# Mutating a nanobody against a Haloarcula TFIIB domain

The starting design was a 118-residue nanobody, modelled against a largely helical patch of its target, a TFIIB cyclin-like domain-containing protein from Haloarcula. Every structure and binding outcome here came from computer prediction, not from measurement.

Target sequence: MTTKSEGAVLENLASIQQALNLEANIQQYGELLVSELTTRELQIRLPARTAAACYLIACRLQEIPIRVARISDTSTATKSEILNEMQRVSDALDLGIPNDDPTVILEEACEDFRSPPTSKLAHNR

Starting nanobody: QVQLQESGGGLVQAGGSLRLSCAGSGRTAGISSMAWFRQAPGKEREFVSSILLSDGSTVYRDSVKGRFTIARDNAANAVYLQMNSLKPEDTAVYYCAALDTRRGKLYWGQGTQVTVSS

Computed backbone of the complex, before any changes:
């Protein structure tokens, strides 16, 4: 990554991964998404939004359950900003992002969970 | 479904050069980009460089820009990383990665050790 905006996205991705400590591939997947965005000249408006969106996309494409709220808690980006940016990135890269029916429902329902789930409706600590 | 095999690692003195290779095999038709990552002991795996297979556009982490060059051979489904002006900080296991964006798949090689002595 060669610009200040791209570098800031990478730093935000690393910070999200450090805070959430999910599977290691998520950050690297997100970094590759950012590199593809750079080649498509998608404007990076706010690096925190783009990083959170790429982290979310990486989770969704790898079928790793995550609440958008968990990501927004590690970031200055709100849940709606992350979801909007996810759509913008997905459109720019022509990604087949699954609708988040199970993970959105889990995100809204599981704020009081105190133990790690073990299914695709699971969320991580 | 996609297998990646790195080669070319080794021991080199600071200021030296190495060339890494990554050969892909299997169902490579959907691969959109290929990349090099590296992981030093006790550290997280970090992005080094990537290349978009459709047009050859490249991206580099700032700390390697000007010293490392990624190149592709689409006919061989291979990528290369030319590493010049190596520093001890470049010591790591280097991993080849391939992204199939449409299928949501990220494939990894087994890694090749690069050791830069002072």
């Amino acid at each position: 990554m060669t610009t200040k905006s791209e570098g800031a996205v990478l730093e935000n991705l690393a910070s999200i991964q450090q805070a959430l400590n999910l599977e290691a591939n998520i950050q690297q997947y997100g970094e590759l998404l950012v590199s593809e965005l750079t080649t498509r000249e998608l404007q990076i408006r706010l690096p925190a939004r783009t990083a959170a969106a790429c982290y979310l996309i990486a989770c969704r494409l790898q079928e790793i359950p995550i609440r958008v709220a968990r990501i927004s808690d590690t970031s200055t980006a709100t849940k709606s900003e992350i979801l909007n940016e996810m759509q913008r990135v997905s459109d720019a890269l022509d990604l087949g992002i699954p609708n988040d029916d199970p993970t959105v429902i889990l995100e809204e329902a599981c704020e009081d969970f105190r133990s790690p789930p073990t299914s695709k409706l699971a969320h991580n600590r | 479904q996609v297998q990646l095999q790195e080669s070319g690692g080794g021991l080199v003195q600071a200021g030296g050069s190495l060339r890494l290779s990554c050969a892909g095999s299997g169902r490579t038709a959907g691969i959109s980009s290929m990349a090099w990552f590296r992981q030093a002991p006790g550290k997280e795996r970090e992005f080094v460089s990537s290349i978009l297979l459709s047009d050859g556009s490249t991206v580099y982490r700032d700390s390697v820009k000007g010293r490392f060059t990624i190149a592709r051979d689409n006919a061989a489904n291979a990528v290369y990383l030319q590493m010049n002006s190596l520093k001890p900080e470049d010591t790591a296991v280097y991993y080849c990665a391939a992204l199939d964006t449409r299928r949501g798949k990220l494939y990894w090689g087994q890694g090749t050790q690069v050791t830069v002595s002072s």

Residues are numbered sequentially along each chain, not by an antibody scheme.

The nanobody used its framework as well as its loops. Framework residues Phe37 and Phe47 lay against the target's Leu32, and Trp108 hydrogen-bonded to the target's Asn25. Ser32 and Ser33 in CDR1 and Thr101 in CDR3 all hydrogen-bonded to the target's Glu36. CDR2 covered the target's Ser35 to Thr39, while Leu99 and Leu106 in CDR3 met its Tyr29.

Each variant was built on, and compared with, the best design so far, called the baseline. Mutations always refer to the nanobody.

## 1. Leu52Thr

Leu52Thr was computed to bind much more weakly than the starting design. Leu52, in CDR2, had rested against the target's Glu36 and Thr39, and with threonine there the model could not place the nanobody reliably. Threonine is shorter and more polar, so it may have failed to cover the nonpolar parts of those side chains.

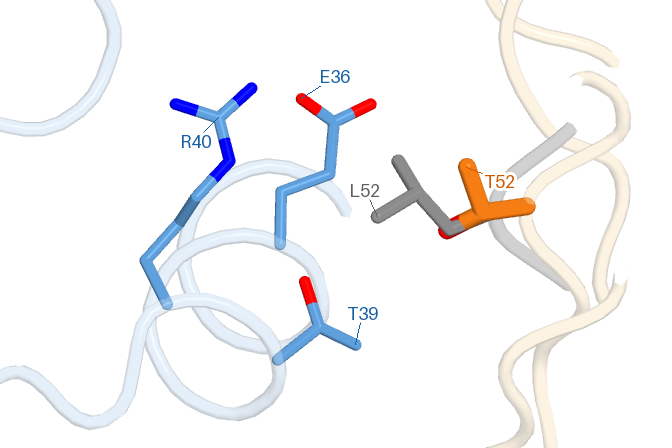
Leu52Thr near the target's Glu36, Thr39 and Arg40, with the old side chain in gray, the new one in orange and target residues in blue. In every panel, a dashed line is a polar contact in that particular model; the text follows the consensus of the predictions, so the two can differ.

## 2. Ser33Asn and Leu99Met

For Ser33Asn with Leu99Met, the predicted verdict was a large gain. In CDR1, Ser33 had hydrogen-bonded to the target's Glu36. Asn33 still touched that residue but bonded instead to the target's Ser35 and the backbone of Leu32. In CDR3, Met99 kept leucine's contacts with the target's Tyr29 and Leu32.

The amide's reach and methionine's flexibility could both have helped, but their effects could not be separated here. Both mutations entered the baseline.

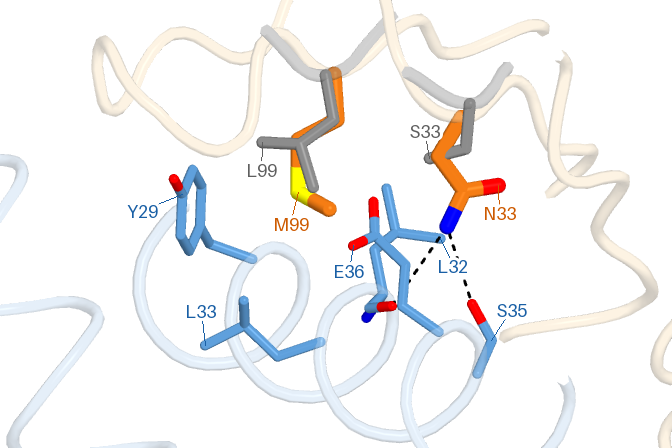
Ser33Asn and Leu99Met with the target's Tyr29, Leu32, Leu33, Ser35 and Glu36.

## 3. Leu52Tyr

The predicted effect of Leu52Tyr on binding was strongly negative. In this baseline, Leu52 leaned on the target's Glu36. The tyrosine variant had no dependable binding pose, perhaps because a long, rigid ring fitted poorly against the helix.

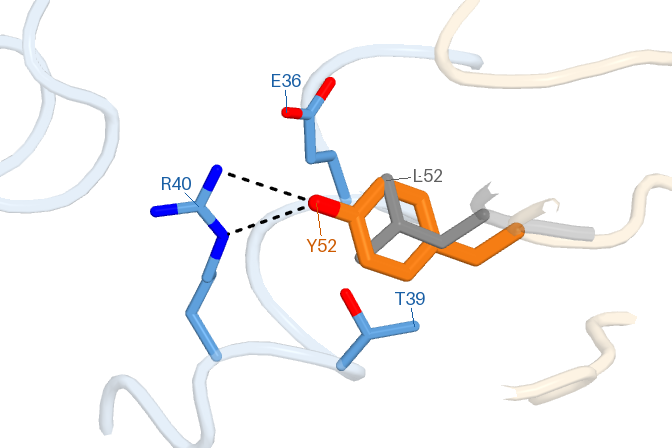
Leu52Tyr beside the target's Glu36, Thr39 and Arg40.

## 4. Asn33Gln

Computed binding was tighter with Asn33Gln. Glutamine kept the hydrogen bond to the backbone of the target's Leu32 and also settled against that residue. It gave up asparagine's contacts with the target's Ser35 and Glu36, and the nanobody's Thr101 lost its bond to Glu36.

The extra methylene may have let one side chain both bond to the helix and cover a hydrophobic residue. Gln33 joined Met99 in the baseline.

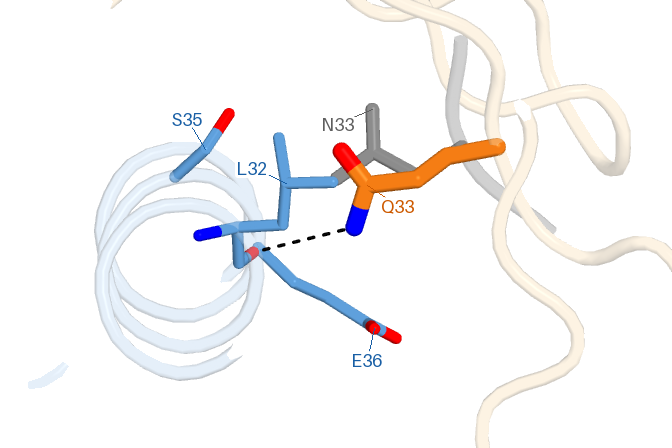
Asn33Gln with the target's Leu32, Ser35 and Glu36.

## 5. Leu52Thr on the Gln33 baseline

The model's verdict on Leu52Thr in this setting was a loss. Leucine had contacted the target's Glu36 and Thr39, whereas threonine only grazed Thr39. The nanobody's Gln33 gained a hydrogen bond to Glu36 but stopped packing against the target's Leu32. The new polar contact apparently did not repay the lost packing.

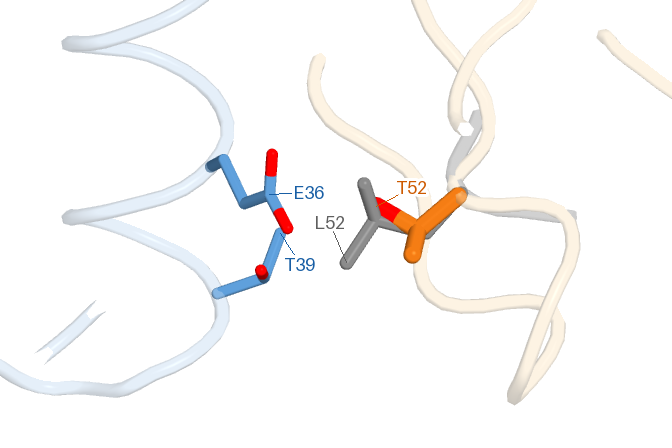
Leu52Thr next to the target's Glu36 and Thr39.

## 6. Val59Tyr

Val59Tyr had a negative effect on predicted binding. Val59, in CDR2, had sat against the target's Ser35 and Thr38. Tyrosine kept both contacts and reached the target's Glu6 with a hydrogen bond, while the nanobody's Gln33 gained a bond to Ser35. These added contacts did not explain the decline, and Val59 stayed.

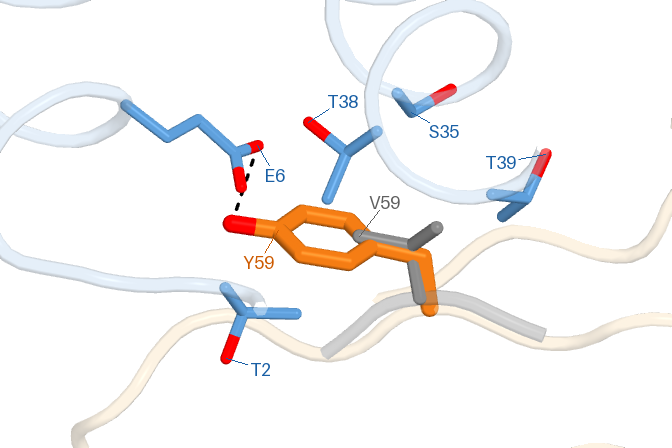
Val59Tyr among the target's Thr2, Glu6, Ser35, Thr38 and Thr39.

## 7. Leu52His

With Leu52His, the computation gave far weaker binding. Histidine retained leucine's contacts with the target's Glu36 and Thr39 and added a hydrogen bond to Glu36. The nanobody's Gln33 also gained bonds to the target's Ser35 and Glu36.

The contacts alone did not account for the result. One possibility is that polar groups paid more for shedding water than they recovered by bonding.

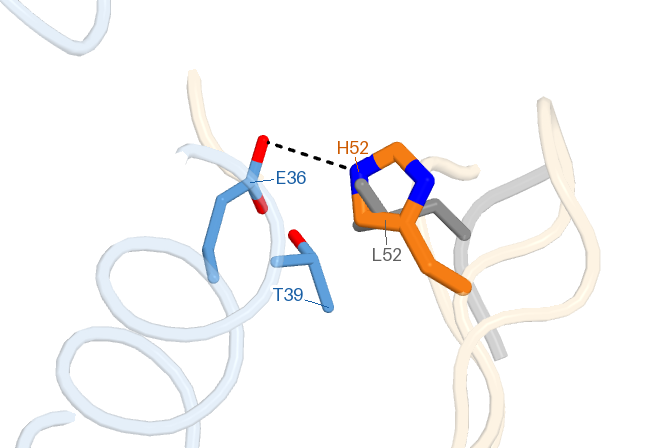
Leu52His with the target's Glu36 and Thr39.

## 8. Leu52Thr and Met99Leu

Leu52Thr with Met99Leu was judged a large loss in the prediction. The pair altered the side chains covering the target's Glu36 and Thr39 and its Tyr29 and Leu32, and no trustworthy pose emerged. Leu52Thr alone had cost less on this baseline, which suggested that methionine was preferable to leucine at position 99, at least alongside Thr52.

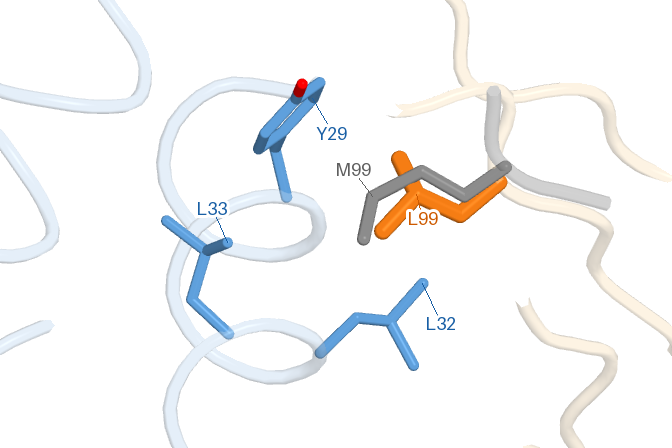
Met99Leu near the target's Tyr29, Leu32 and Leu33.

## 9. Ser32Ala and Leu52Thr

The modelled effect of Ser32Ala with Leu52Thr was sharply negative. By this baseline, the nanobody's Ser32 had no consistent target contact, and alanine made none either. Thr52 traded leucine's packing for a hydrogen bond to the target's Glu36. CDR3 also rearranged, with Asp100 replacing Thr101 as the backbone partner of the target's Tyr29.

The drop exceeded that of Leu52Thr alone, so the serine may have mattered indirectly, perhaps by shaping CDR1.

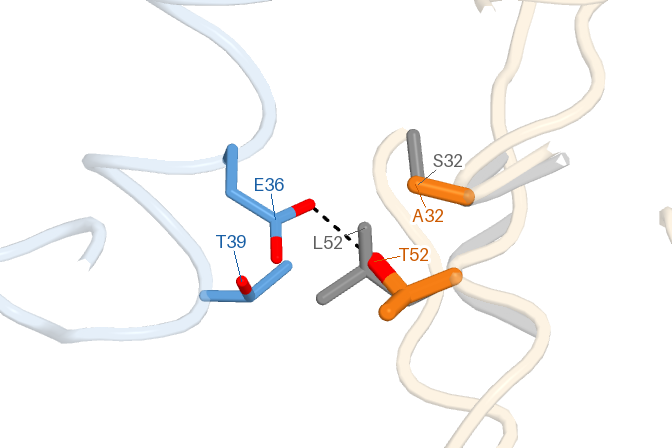
Leu52Thr and Ser32Ala, with the target's Glu36 and Thr39.

## 10. Leu52Ser and Met99Leu

Much weaker binding was computed for Leu52Ser with Met99Leu. Serine lost leucine's hold on the target's Glu36 and Thr39, while Leu99 touched the target's Tyr29 and Leu32 just as methionine had. The nanobody's Thr101 picked up contacts with the target's Glu36 and Leu95. The gap at position 52 was the most visible change, but this variant could not apportion the loss.

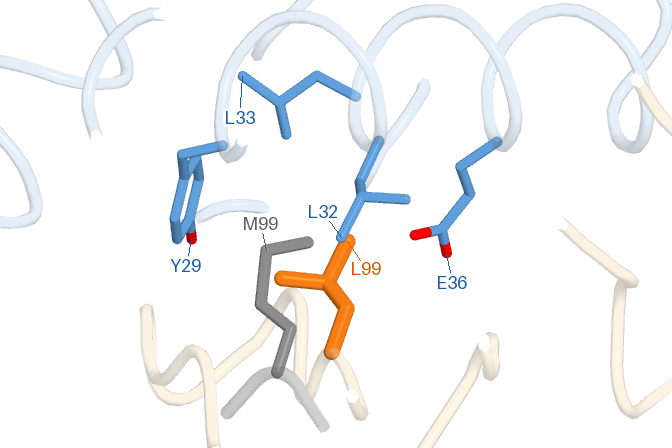
Met99Leu with the target's Tyr29, Leu32, Leu33 and Glu36.

## 11. Met99Tyr

For Met99Tyr, the predicted verdict was a heavy loss. Methionine had fitted against the target's Tyr29 and Leu32, and the tyrosine variant's placement was uncertain. A stiff ring with a polar tip may have been hard to accommodate where a slender, nonpolar chain could bend.

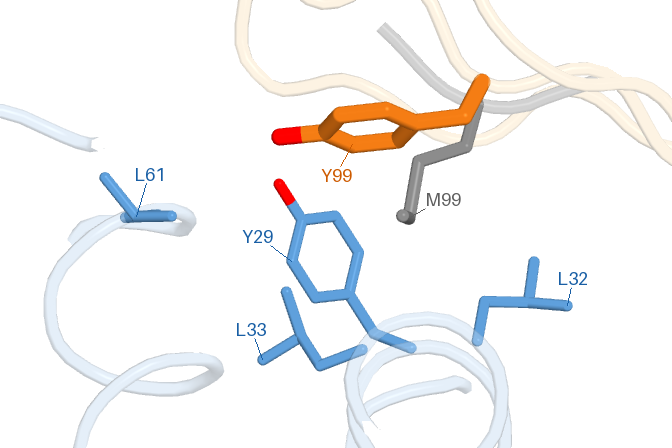
Met99Tyr laid onto the baseline's pose, with the target's Tyr29, Leu32, Leu33 and Leu61.

## 12. Ser50Ile and Lys105Arg

Ser50Ile with Lys105Arg had a strongly negative effect on predicted binding. Ser50, in CDR2, had hydrogen-bonded to the target's Ser35, while Lys105, in CDR3, only brushed the target's Tyr29. The model found no convincing pose for the variant. Isoleucine removed the bonding hydroxyl and added bulk, making it a plausible cause, though arginine could not be cleared.

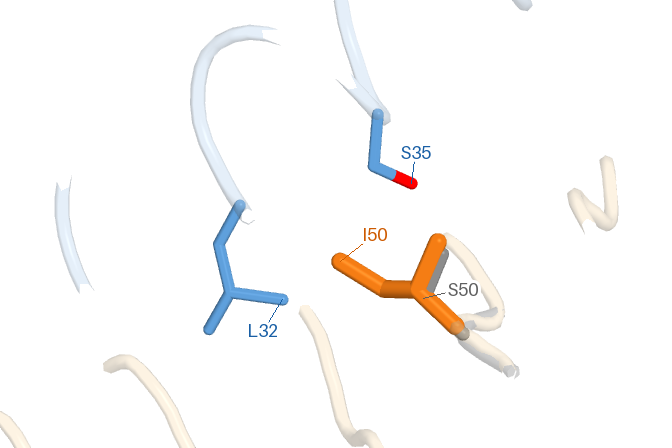
Ser50Ile laid onto the baseline's pose, near the target's Leu32 and Ser35.

## 13. Ser32Ala and Met99Leu

The computation for Ser32Ala with Met99Leu gave far weaker binding. The nanobody's Ser32 had made no lasting contact, whereas Met99 had lain against the target's Tyr29 and Leu32. Even with Leu52 intact, the variant lacked a reliable pose. Each mutation had already deepened the loss from Leu52Thr, so either or both could have been responsible.

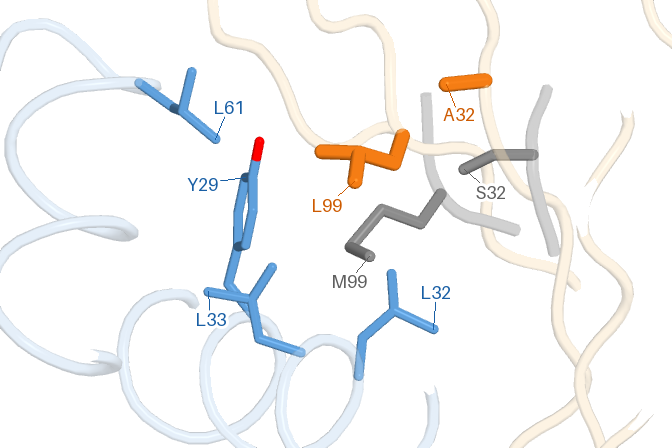
Met99Leu and Ser32Ala, with the target's Tyr29, Leu32, Leu33 and Leu61.

## 14. Ser50Asn

The model rated Ser50Asn a loss. Serine's hydrogen bond to the target's Ser35 disappeared, and asparagine made only glancing contact with Ser35 and the target's Leu32. Being polar was evidently not enough: the site seemed to need the short reach and geometry of serine's hydroxyl.

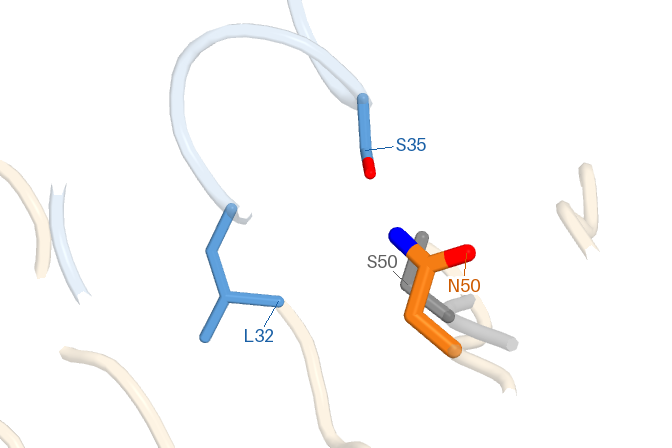
Ser50Asn beside the target's Leu32 and Ser35.

## 15. Ser57Asn and Gly104Leu

The expected effect of Ser57Asn with Gly104Leu on binding was severely negative. Ser57, in CDR2, had rested on the target's Thr39, and Gly104, in CDR3, had skimmed the target's Tyr29, Leu61 and Gln62. The variant could not be placed with confidence. Replacing glycine can crowd a surface or restrict a loop, but both side chains grew and neither was tested alone.

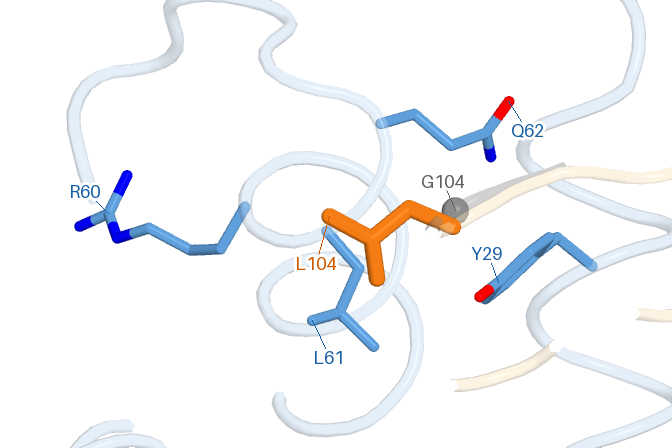
Gly104Leu laid onto the baseline's pose, with the target's Tyr29, Arg60, Leu61 and Gln62.

## 16. Leu52Trp

Leu52Trp was computed to bind much more weakly. Leucine's packing against the target's Glu36 and Thr39 gave way to an unresolved binding pose. Tryptophan offered plenty of hydrophobic surface, so the result suggested that size and shape mattered here too.

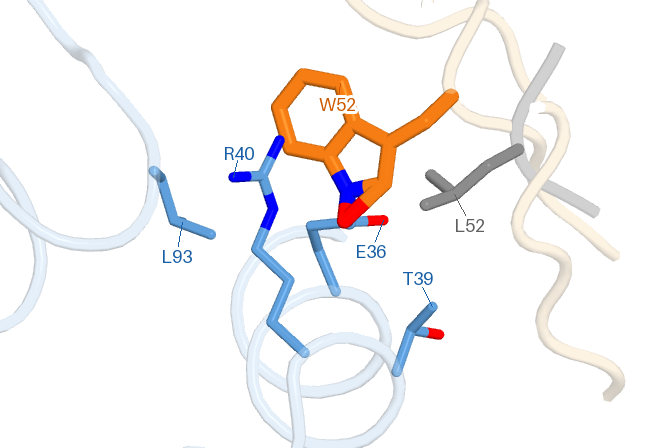
Leu52Trp with the target's Glu36, Thr39, Arg40 and Leu93.

## 17. Val59Lys and Met99Phe

The predicted verdict on Val59Lys with Met99Phe was a large loss. Lys59 kept valine's contact with the target's Ser35, hydrogen-bonded to its Thr38 and formed a salt bridge with its Glu6. Phe99 added the target's Leu33 to methionine's partners, Tyr29 and Leu32.

Elsewhere, new hydrogen bonds appeared, but the nanobody's Phe47 lost the target's Leu32, Ser57 lost Thr39, and Thr101 lost its backbone bond to Tyr29. The larger side chains may have shifted the whole interface, although neither could be singled out.

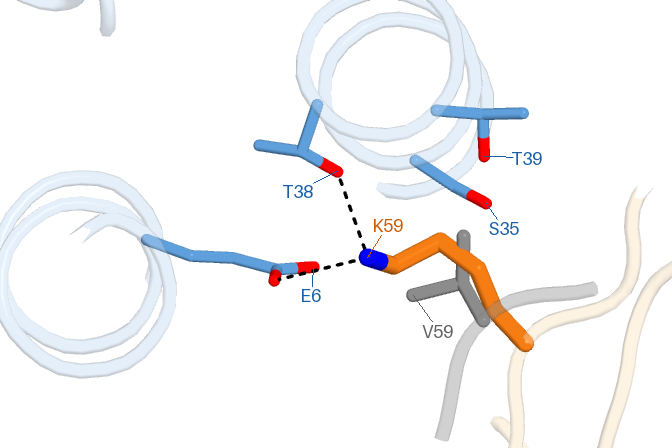
Val59Lys with the target's Glu6, Ser35, Thr38 and Thr39.

## 18. Leu52Ser

The effect of Leu52Ser on predicted binding was negative. Serine made no sustained target contact where leucine had covered Glu36 and Thr39, and a new bond from the nanobody's Thr101 to Glu36 did not appear to compensate. The loss was smaller than when Met99Leu accompanied it, again pointing to methionine as the better choice at position 99.

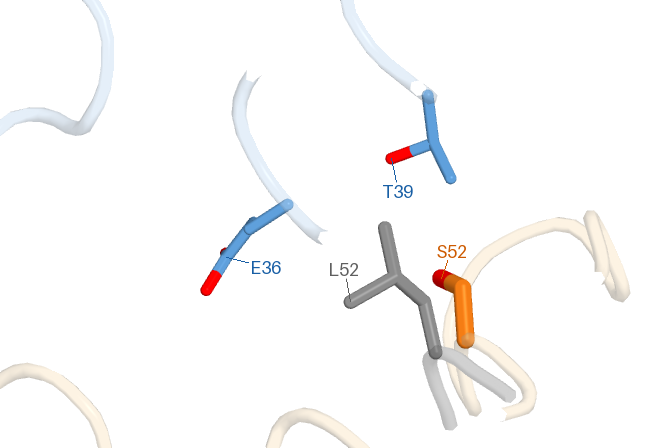
Leu52Ser near the target's Glu36 and Thr39.

## What this target wants from a binder

The best design was variant 4, which differed from the start by Ser33Gln and Leu99Met. It was predicted to bind far better than the starting nanobody, with a confidently modelled interface.

Final nanobody: QVQLQESGGGLVQAGGSLRLSCAGSGRTAGISQMAWFRQAPGKEREFVSSILLSDGSTVYRDSVKGRFTIARDNAANAVYLQMNSLKPEDTAVYYCAAMDTRRGKLYWGQGTQVTVSS

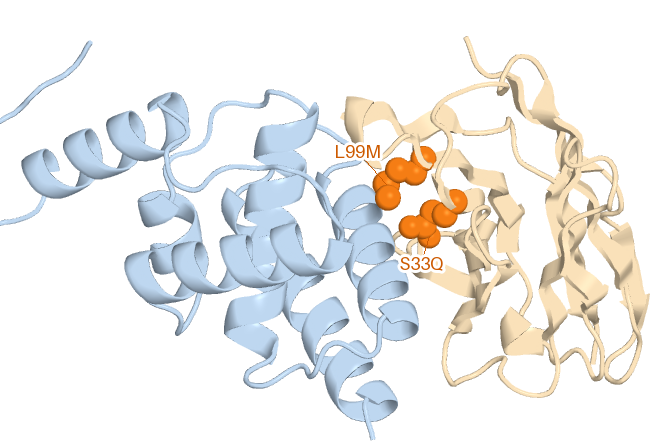
The final complex, with the target in pale blue, the nanobody in pale orange and the Ser33Gln and Leu99Met side chains as orange spheres.

The predictions favored close packing around the target's Tyr29 and Leu32. At nanobody position 33 they preferred glutamine, which both touched Leu32 and bonded to its backbone. At position 99 they preferred flexible, nonpolar methionine over tyrosine and, judging from paired mutations, over leucine. The framework's Phe37, Phe47 and Trp108, with Thr101 and Leu106 in CDR3, completed this side of the interface but were never varied.

Along the target's Ser35 to Thr39, the predictions favored the original CDR2 residues: a small hydroxyl at position 50, compact valine at 59 and, above all, leucine at 52, where smaller polar residues and aromatic rings all fared worse. Ser32, Ser57, Gly104 and Lys105 were changed only in losing pairs, which gave no reason to replace them.

The predictions argued against bulky rings at positions 52, 59 and 99, and against giving up snug packing for extra polar contacts. New bonds to the target's Glu6 or Glu36 appeared repeatedly in variants expected to bind more weakly.